Scientist: The target is a ParA family protein from Borreliella japonica.

Target sequence: MIDDFCVELEKLGFEFAIFDLSPSFELWERRIILAMCEVVTPLTPEFLSLEGINIFKEEFDSLLKSYRKKVKHEKIICNMLNRSFKRHNLHLKQFKTFGYDLYEIGQDAKIAESQLYKKSVFDYYPESKSILELSRLGEALCL

Starting binder sequence: RPRIPLVRDRSGKPSKKPLRLIAFVFEDAVDDDDDDDDDDEVRELRRRRRQLFDTVAQALARFLQ

Backbone model:
């Protein structure tokens, strides 16, 4: 079933499919996770999520062991970061201790503006700091 | 409920590589369905998720060139 999905998309020239999953481990989520090359956990700096990430990791590792699958879960993304906020900096410091590869994406009005003009932010405002941050993440996902 | 942003190179030709499947698992699950009872905080989280997916897809497209 998922194999047929992949074959059809490859015929159309697609190279990536990005799934948005809940952290639950219901039958549907488990089936999707087992088919992935990689699972990534985006976080918001508004609150600390260390326990939730650890609980997910335990369930994830158990699932992979049970099915003898190799799916990476090595990256976290701290999205919508405002570096002038003390709370964001405090949580970012904590995120850096989680043992994952951390990718930071700052708040950037140019991203929202690019959507208004229906352009890639890479074309709309290539000087934005977000371009460097997104480029690092994109490169890491391609490896 | 999976959301599937798809990324392909500029040529549009059939891919010679296996499709890479990546899942983003958010700490806070947010239903895709619009709900008239959604408050502003839930709407903002949904917007941020869409924005992240769109920008990641844009970044991947640049590395496929």

Colleague: None of these binders has been made or tested, so every structure and binding effect here is a prediction.

Scientist: The first trial changes the binder from I to K at position 22 and R to N at position 49. What happens?

Colleague: The pair is predicted to impair binding. On the binder's second strand, K22 keeps the isoleucine's contacts with target F16 and L141 and adds a salt bridge to target E38. On the helix, N49 loses the arginine's salt bridge to target D20. That loss may be the cost, or the charge placed among hydrophobic residues. The starting design remains the incumbent.

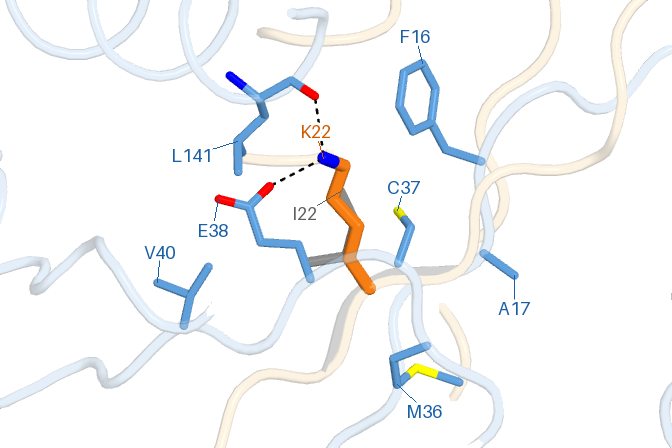
I to K at position 22 near target F16, E38 and L141, with the old side chain gray, the new one orange and target residues blue. The close-ups each come from a single predicted structure, whose polar contacts are dashed; some don't hold up in repeat predictions, and the text doesn't count them.

Scientist: What about G to Y at position 12 with R to S at position 20?

Colleague: That comes out far behind in the prediction, with no reliable bound structure. Binder G12 only grazes target L12, whereas binder R20 lies against target F16 and hydrogen-bonds to the backbone of L141 and C142. Serine probably cannot reach that far, though replacing a flexible loop glycine could also hurt.

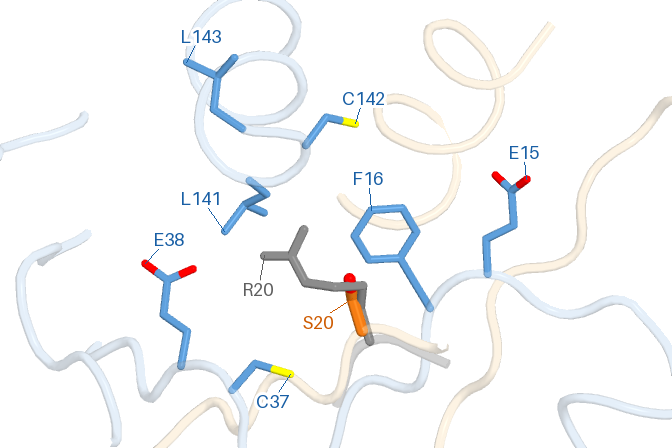
R to S at position 20, near target F16, L141 and C142.

Scientist: And L to I at position 19 with F to M at position 63?

Colleague: This is predicted to improve binding and becomes the incumbent. In a binder loop, I19 still nestles against target C6, L9 and F14, though no longer A17. On the helix, M63 covers the same target patch as phenylalanine, from S135 to C142. Binder R20 also gains a salt bridge to target E38. A subtly better hydrophobic fit is plausible, but neither substitution can be credited alone.

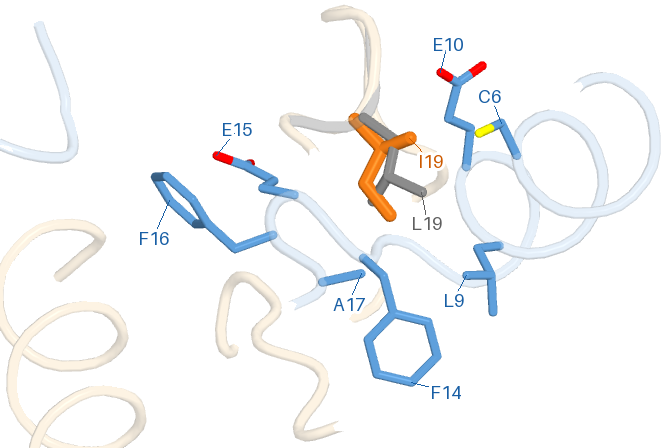
L to I at position 19, near target C6, L9 and F14.

Scientist: From that design, how do R to A at position 8 and Q to M at position 58 fare?

Colleague: They come out behind in the prediction. In the loop, A8 loses the arginine's hydrogen bond to the backbone of target L12 and pairs with target F16 instead, while binder P5 leaves target I18. On the helix, M58 still touches target S120 and F122 but loses glutamine's hydrogen bond to the V121 backbone. Either loss could matter.

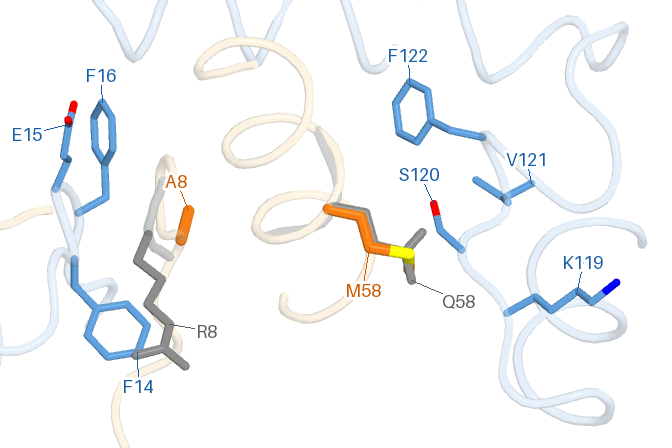
Q to M at position 58 and R to A at position 8, with target F14, F16, V121 and F122.

Scientist: Suppose we take Q to T at position 51 and Q to L at position 58.

Colleague: That is predicted to impair binding. On the helix, T51 trades contact with target I111 for a hydrogen bond to Q115. Binder L58, like methionine, cannot donate a side-chain hydrogen bond to target V121. Binder T55 also leaves target I111, so this stretch may sit less snugly.

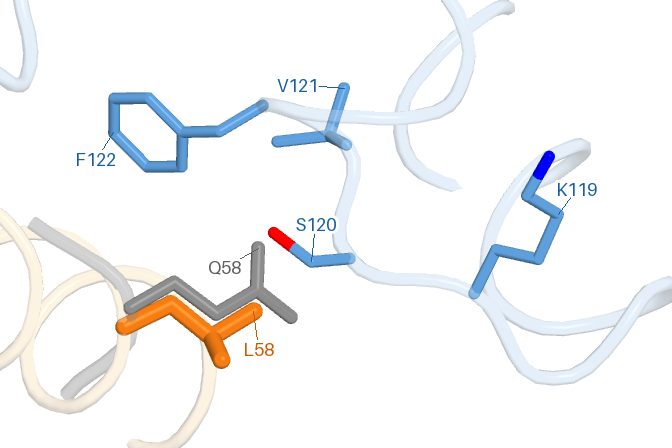
Q to L at position 58, near target S120, V121 and F122.

Scientist: What do A to V at position 23 and F to Y at position 53 do?

Colleague: They are predicted to impair binding severely. On the second strand, V23 keeps its backbone pairing and adds contacts with target F19 and V39, but binder L21 and V25 lose some packing, which suggests crowding. On the helix, Y53 gains a hydrogen bond to target D20 and loses touch with F19; its hydroxyl may be costly to bury.

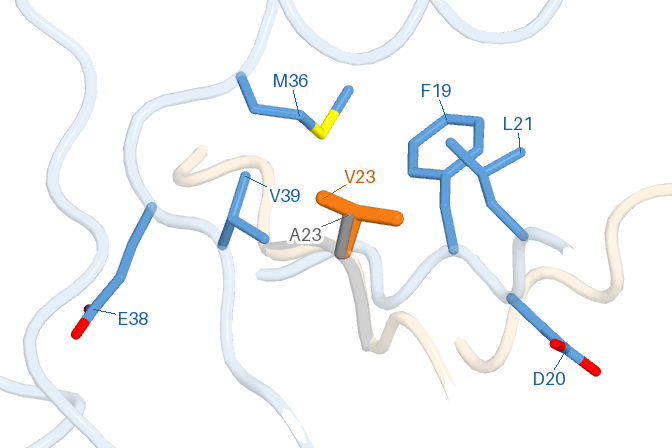
A to V at position 23, near target F19, L21, M36 and V39.

Scientist: How about V to F at position 7 and M to T at position 63?

Colleague: The pair comes out level in the prediction, so the incumbent stays. On the first strand, F7 keeps its backbone bonds to target E15 and F16 and extends to I18. The shorter binder T63 loses target S135 but holds G138, E139 and C142. Both positions may be tolerant, or the effects may cancel.

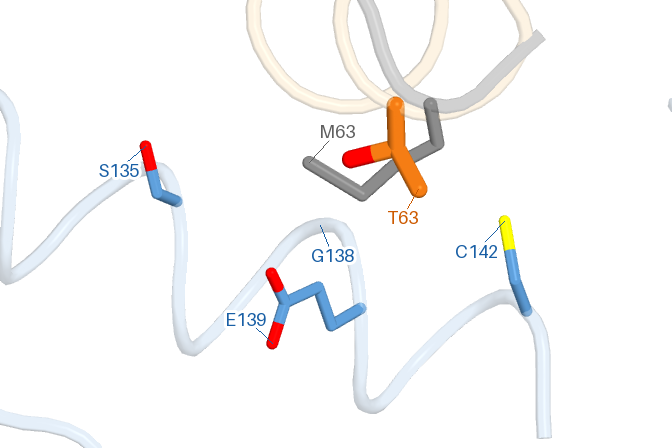
M to T at position 63, near target S135, G138, E139 and C142.

Scientist: Next, R to Y at position 8 with L to I at position 60?

Colleague: This comes out behind in the prediction. Binder Y8 leaves target L12, G13 and F14 for I18, and binder L6 replaces P5 in pairing with that residue, suggesting the first strand has slipped. On the helix, I60 retains target F16 and L141 but loses I18 and G138, perhaps because it branches closer to the backbone.

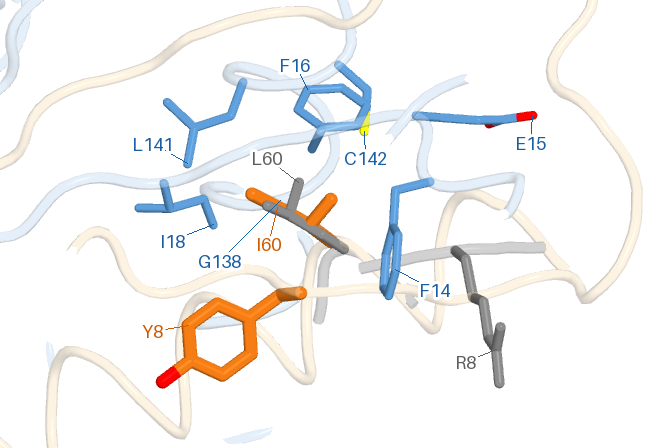
L to I at position 60 and R to Y at position 8, with target F14, F16, I18 and L141.

Scientist: And R to F at position 8 with Q to I at position 58?

Colleague: The predicted impairment of binding is large. Binder F8 moves to target E15, F16 and I18, and binder P5 again loses its pairing. Binder I58 lacks the hydrogen bond to target V121. Both disturbances have appeared before, and I infer that R8 helps hold the first strand in register.

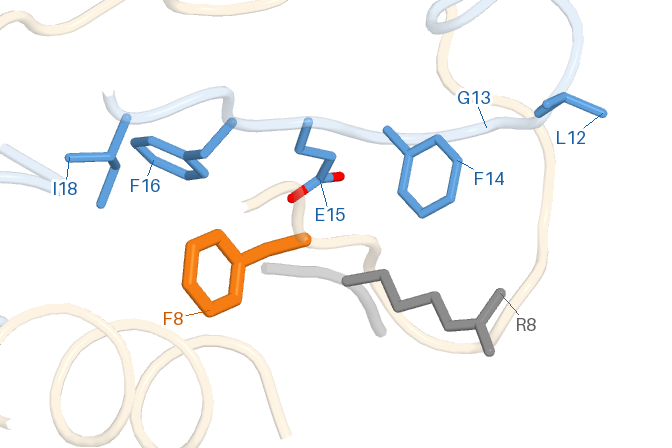
R to F at position 8, near target L12, F14, F16 and I18.

Scientist: What follows from R to E at position 8 and R to N at position 20?

Colleague: The design falls far behind in the prediction, and its placement on the target is uncertain. Both arginines' side-chain hydrogen bonds to target backbone are removed, along with binder R20's salt bridge to target E38. Shedding positive charge near target E10, E15 and E38 is probably unfavorable, though the contributions cannot be separated.

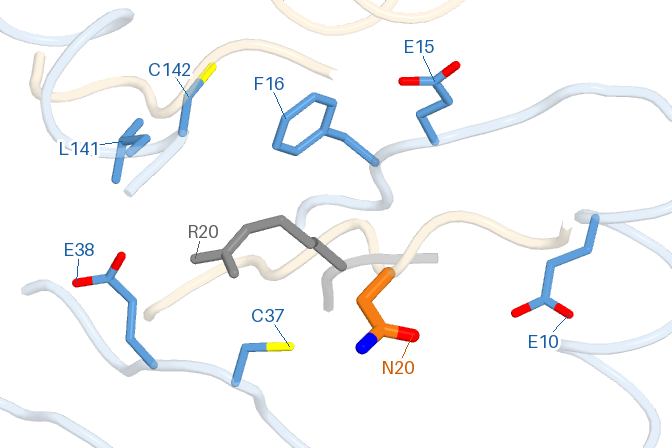
R to N at position 20, laid onto the earlier design's pose, near target F16, E38 and L141.

Scientist: Consider P to L at position 14 and V to N at position 25.

Colleague: Together they are predicted to impair binding. In the loop, L14 loses proline's contact with target K11. On the second strand, N25 keeps its backbone pairing but loses target P23 and V39. A polar amide probably suits the hydrophobic surroundings of target L21 and F56 poorly, and the loop may also miss proline's rigidity.

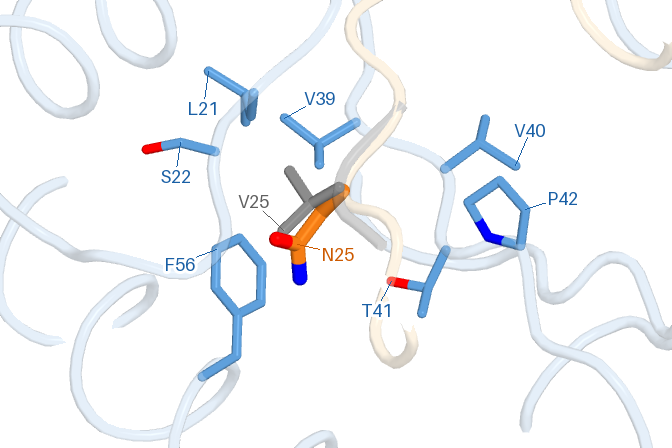
V to N at position 25, near target L21, V39 and F56.

Scientist: What of E to Q at position 27 and R to A at position 48?

Colleague: Predicted binding is essentially unchanged. Just past the second strand, Q27 keeps target T41, L43 and I53 but loses G52. On the helix, A48 still touches target M80 and adds a backbone hydrogen bond to N79. Neither original residue forms a salt bridge with the target, which may explain the tolerance.

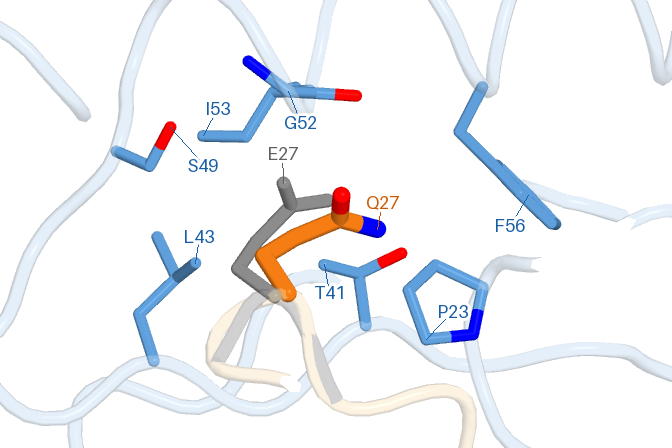
E to Q at position 27, near target T41, L43 and I53.

Scientist: Then A to M at position 23 with F to R at position 26?

Colleague: That comes out far behind in the prediction. Binder M23 reaches further, to target I33 and V39, while binder V25 loses target L21 and V39, again suggesting crowding. In the following loop, R26 gains a salt bridge to target D20 but gives up the ring's contact with P42. Either substitution could be responsible.

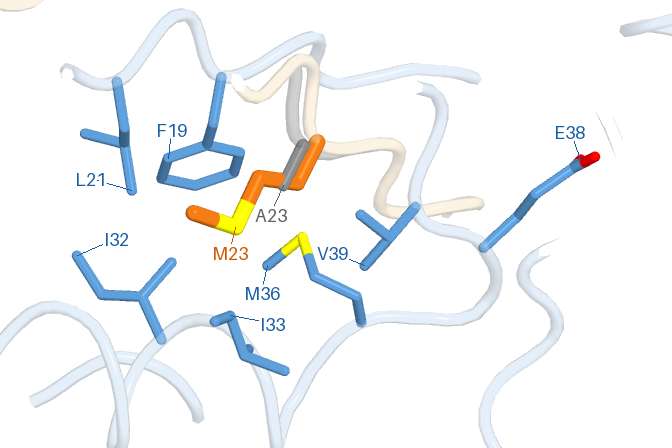
A to M at position 23, near target L21, I33, M36 and V39.

Scientist: How do P to Y at position 5 and S to A at position 15 fare?

Colleague: They come out ahead in the prediction and are carried into a new incumbent. On the first strand, Y5 keeps the backbone pairing with target I18 but loses proline's packing there. In the loop, A15 matches serine's contacts with target E10 and G13. Binder P2 and L21 gain target I32 and I2, respectively. The contacts offer no clear explanation, although tyrosine generally suits a strand better than proline.

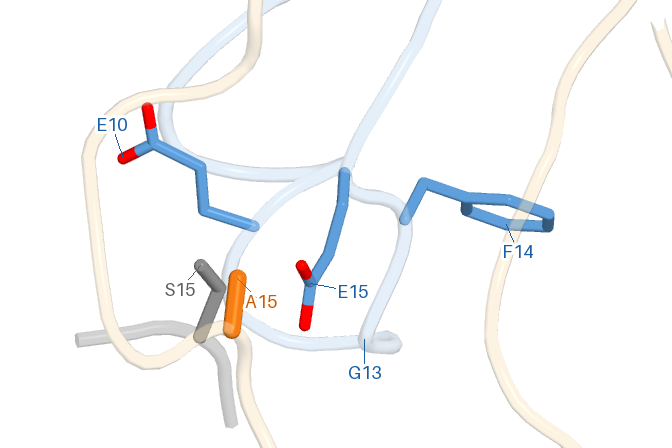
S to A at position 15, near target E10 and G13.

Scientist: Building on that, what about D to N at position 9 and E to M at position 27?

Colleague: The result is a tie in the prediction. In the loop, N9 removes a negative charge beside target E15 and hydrogen-bonds to it and to G13. Binder M27 gains target F56 but loses L43, S49 and I53. The new bonds may be too exposed to add much.

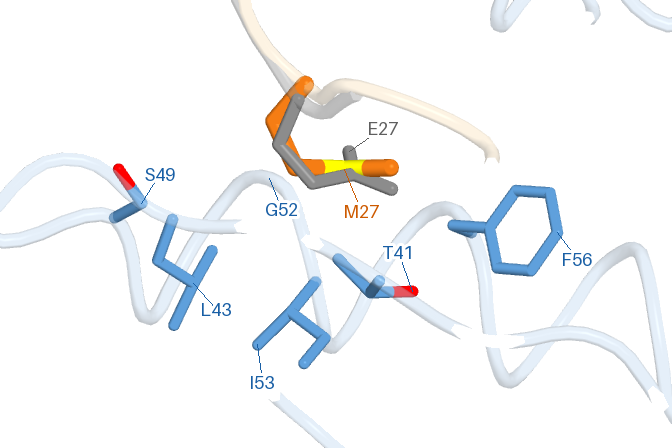
E to M at position 27, near target T41, G52 and F56.

Scientist: And R to Q at position 48 with T to D at position 55?

Colleague: Binding is predicted to stay about the same. Both helix positions keep their target partners, M80 for position 48, and I111 and L134 for position 55. Binder D54 and Q58 lose their hydrogen bonds to target Q115 and V121, so the V121 bond alone probably does not explain the earlier setbacks at position 58.

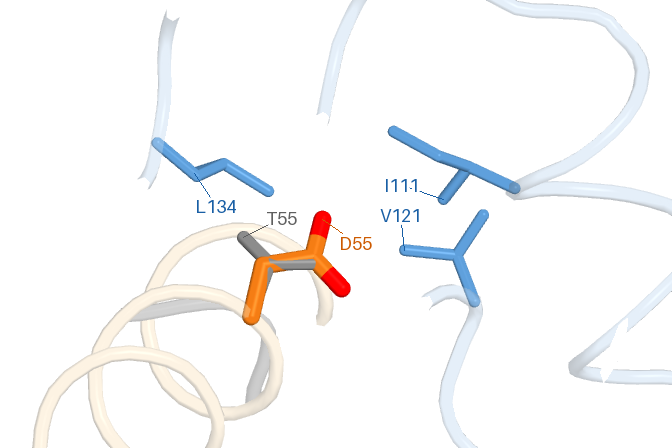
T to D at position 55, near target I111, V121 and L134.

Scientist: What if E to M at position 27 comes with L to F at position 52?

Colleague: It draws level in the prediction. Binder M27 exchanges target L43 for F56. On the helix, F52 keeps target P42 and N79 and adds I77, while binder L60 loses target G138. There seems to be room for a ring, without a net benefit.

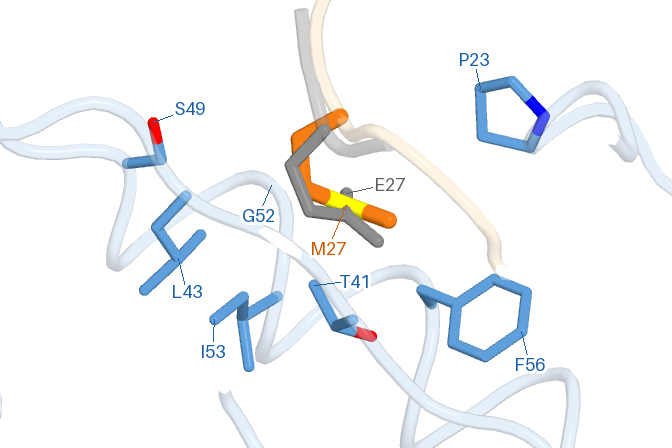
E to M at position 27, near target T41, I53 and F56.

Scientist: How about R to K at position 3 and D to R at position 9?

Colleague: There is little predicted change in binding. Binder K3 keeps the bond to target D20, which runs through the backbone. Binder R9 turns a like-charge encounter with target E15 into a salt bridge. As with asparagine, relieving that repulsion brings no evident gain, perhaps because water screens it.

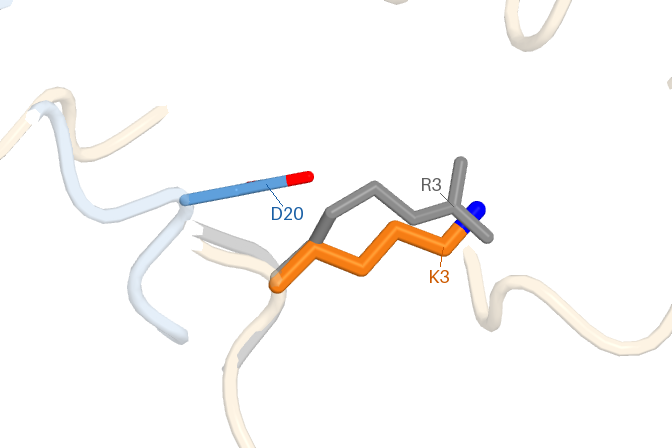
R to K at position 3, beside target D20.

Scientist: And I to L at position 22 with E to M at position 27?

Colleague: This also comes out even in the prediction. Binder L22 preserves the strand pairing and its contact with target L141, trading E38 for I18. Binder M27 gains target P23 and F56 while losing S49 and G52. Its shifting partners across trials suggest a loosely defined site.

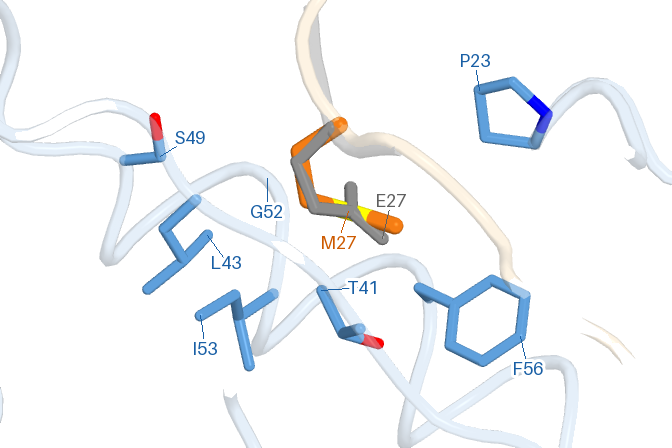
E to M at position 27, near target P23, L43, I53 and F56.

Scientist: Which design is best overall?

Colleague: The one carrying L to I at position 19, F to M at position 63, P to Y at position 5 and S to A at position 15. It comes out far ahead of the start in the prediction, with a confidently modelled interface.

Final binder sequence: RPRIYLVRDRSGKPAKKPIRLIAFVFEDAVDDDDDDDDDDEVRELRRRRRQLFDTVAQALARMLQ

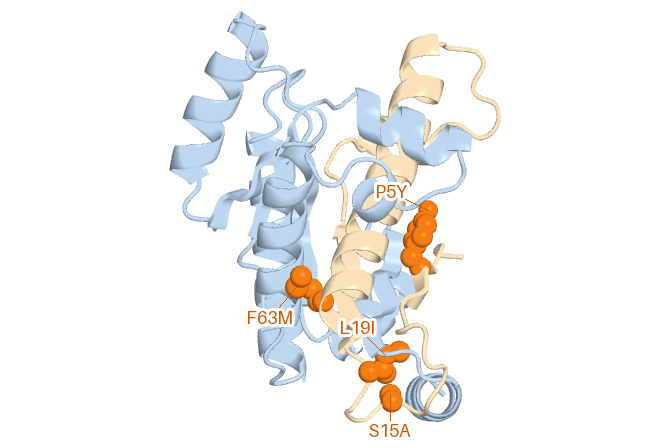
The final complex, with the target pale blue, the binder pale orange and side chains that differ from the start as orange spheres.

Scientist: So what does this target want from a binder?

Colleague: The predictions favor two strands paired with the target's backbone, one along E15 to D20 and another between that stretch and C37 to V40, supported by a helix. In the binder, they favor hydrophobic residues at 19, 22 and 25, a small alanine at 23, and phenylalanine at 26 and 53. Binder L21 and F24 also pack extensively, though neither is varied. Arginine is favored at 8 and 20 for reaching target backbone, and at 49 for pairing with target D20. The helix does best with glutamine at 58 and leucine at 60, while positions 3, 9, 27 and 48 appear tolerant.

Since all substitutions come in pairs, these preferences are inferences. The predictions argue against replacing those arginines, enlarging position 23, making 22 or 25 polar, or putting a hydrophobic residue at 58, and they give little reason to trade good packing for an extra salt bridge.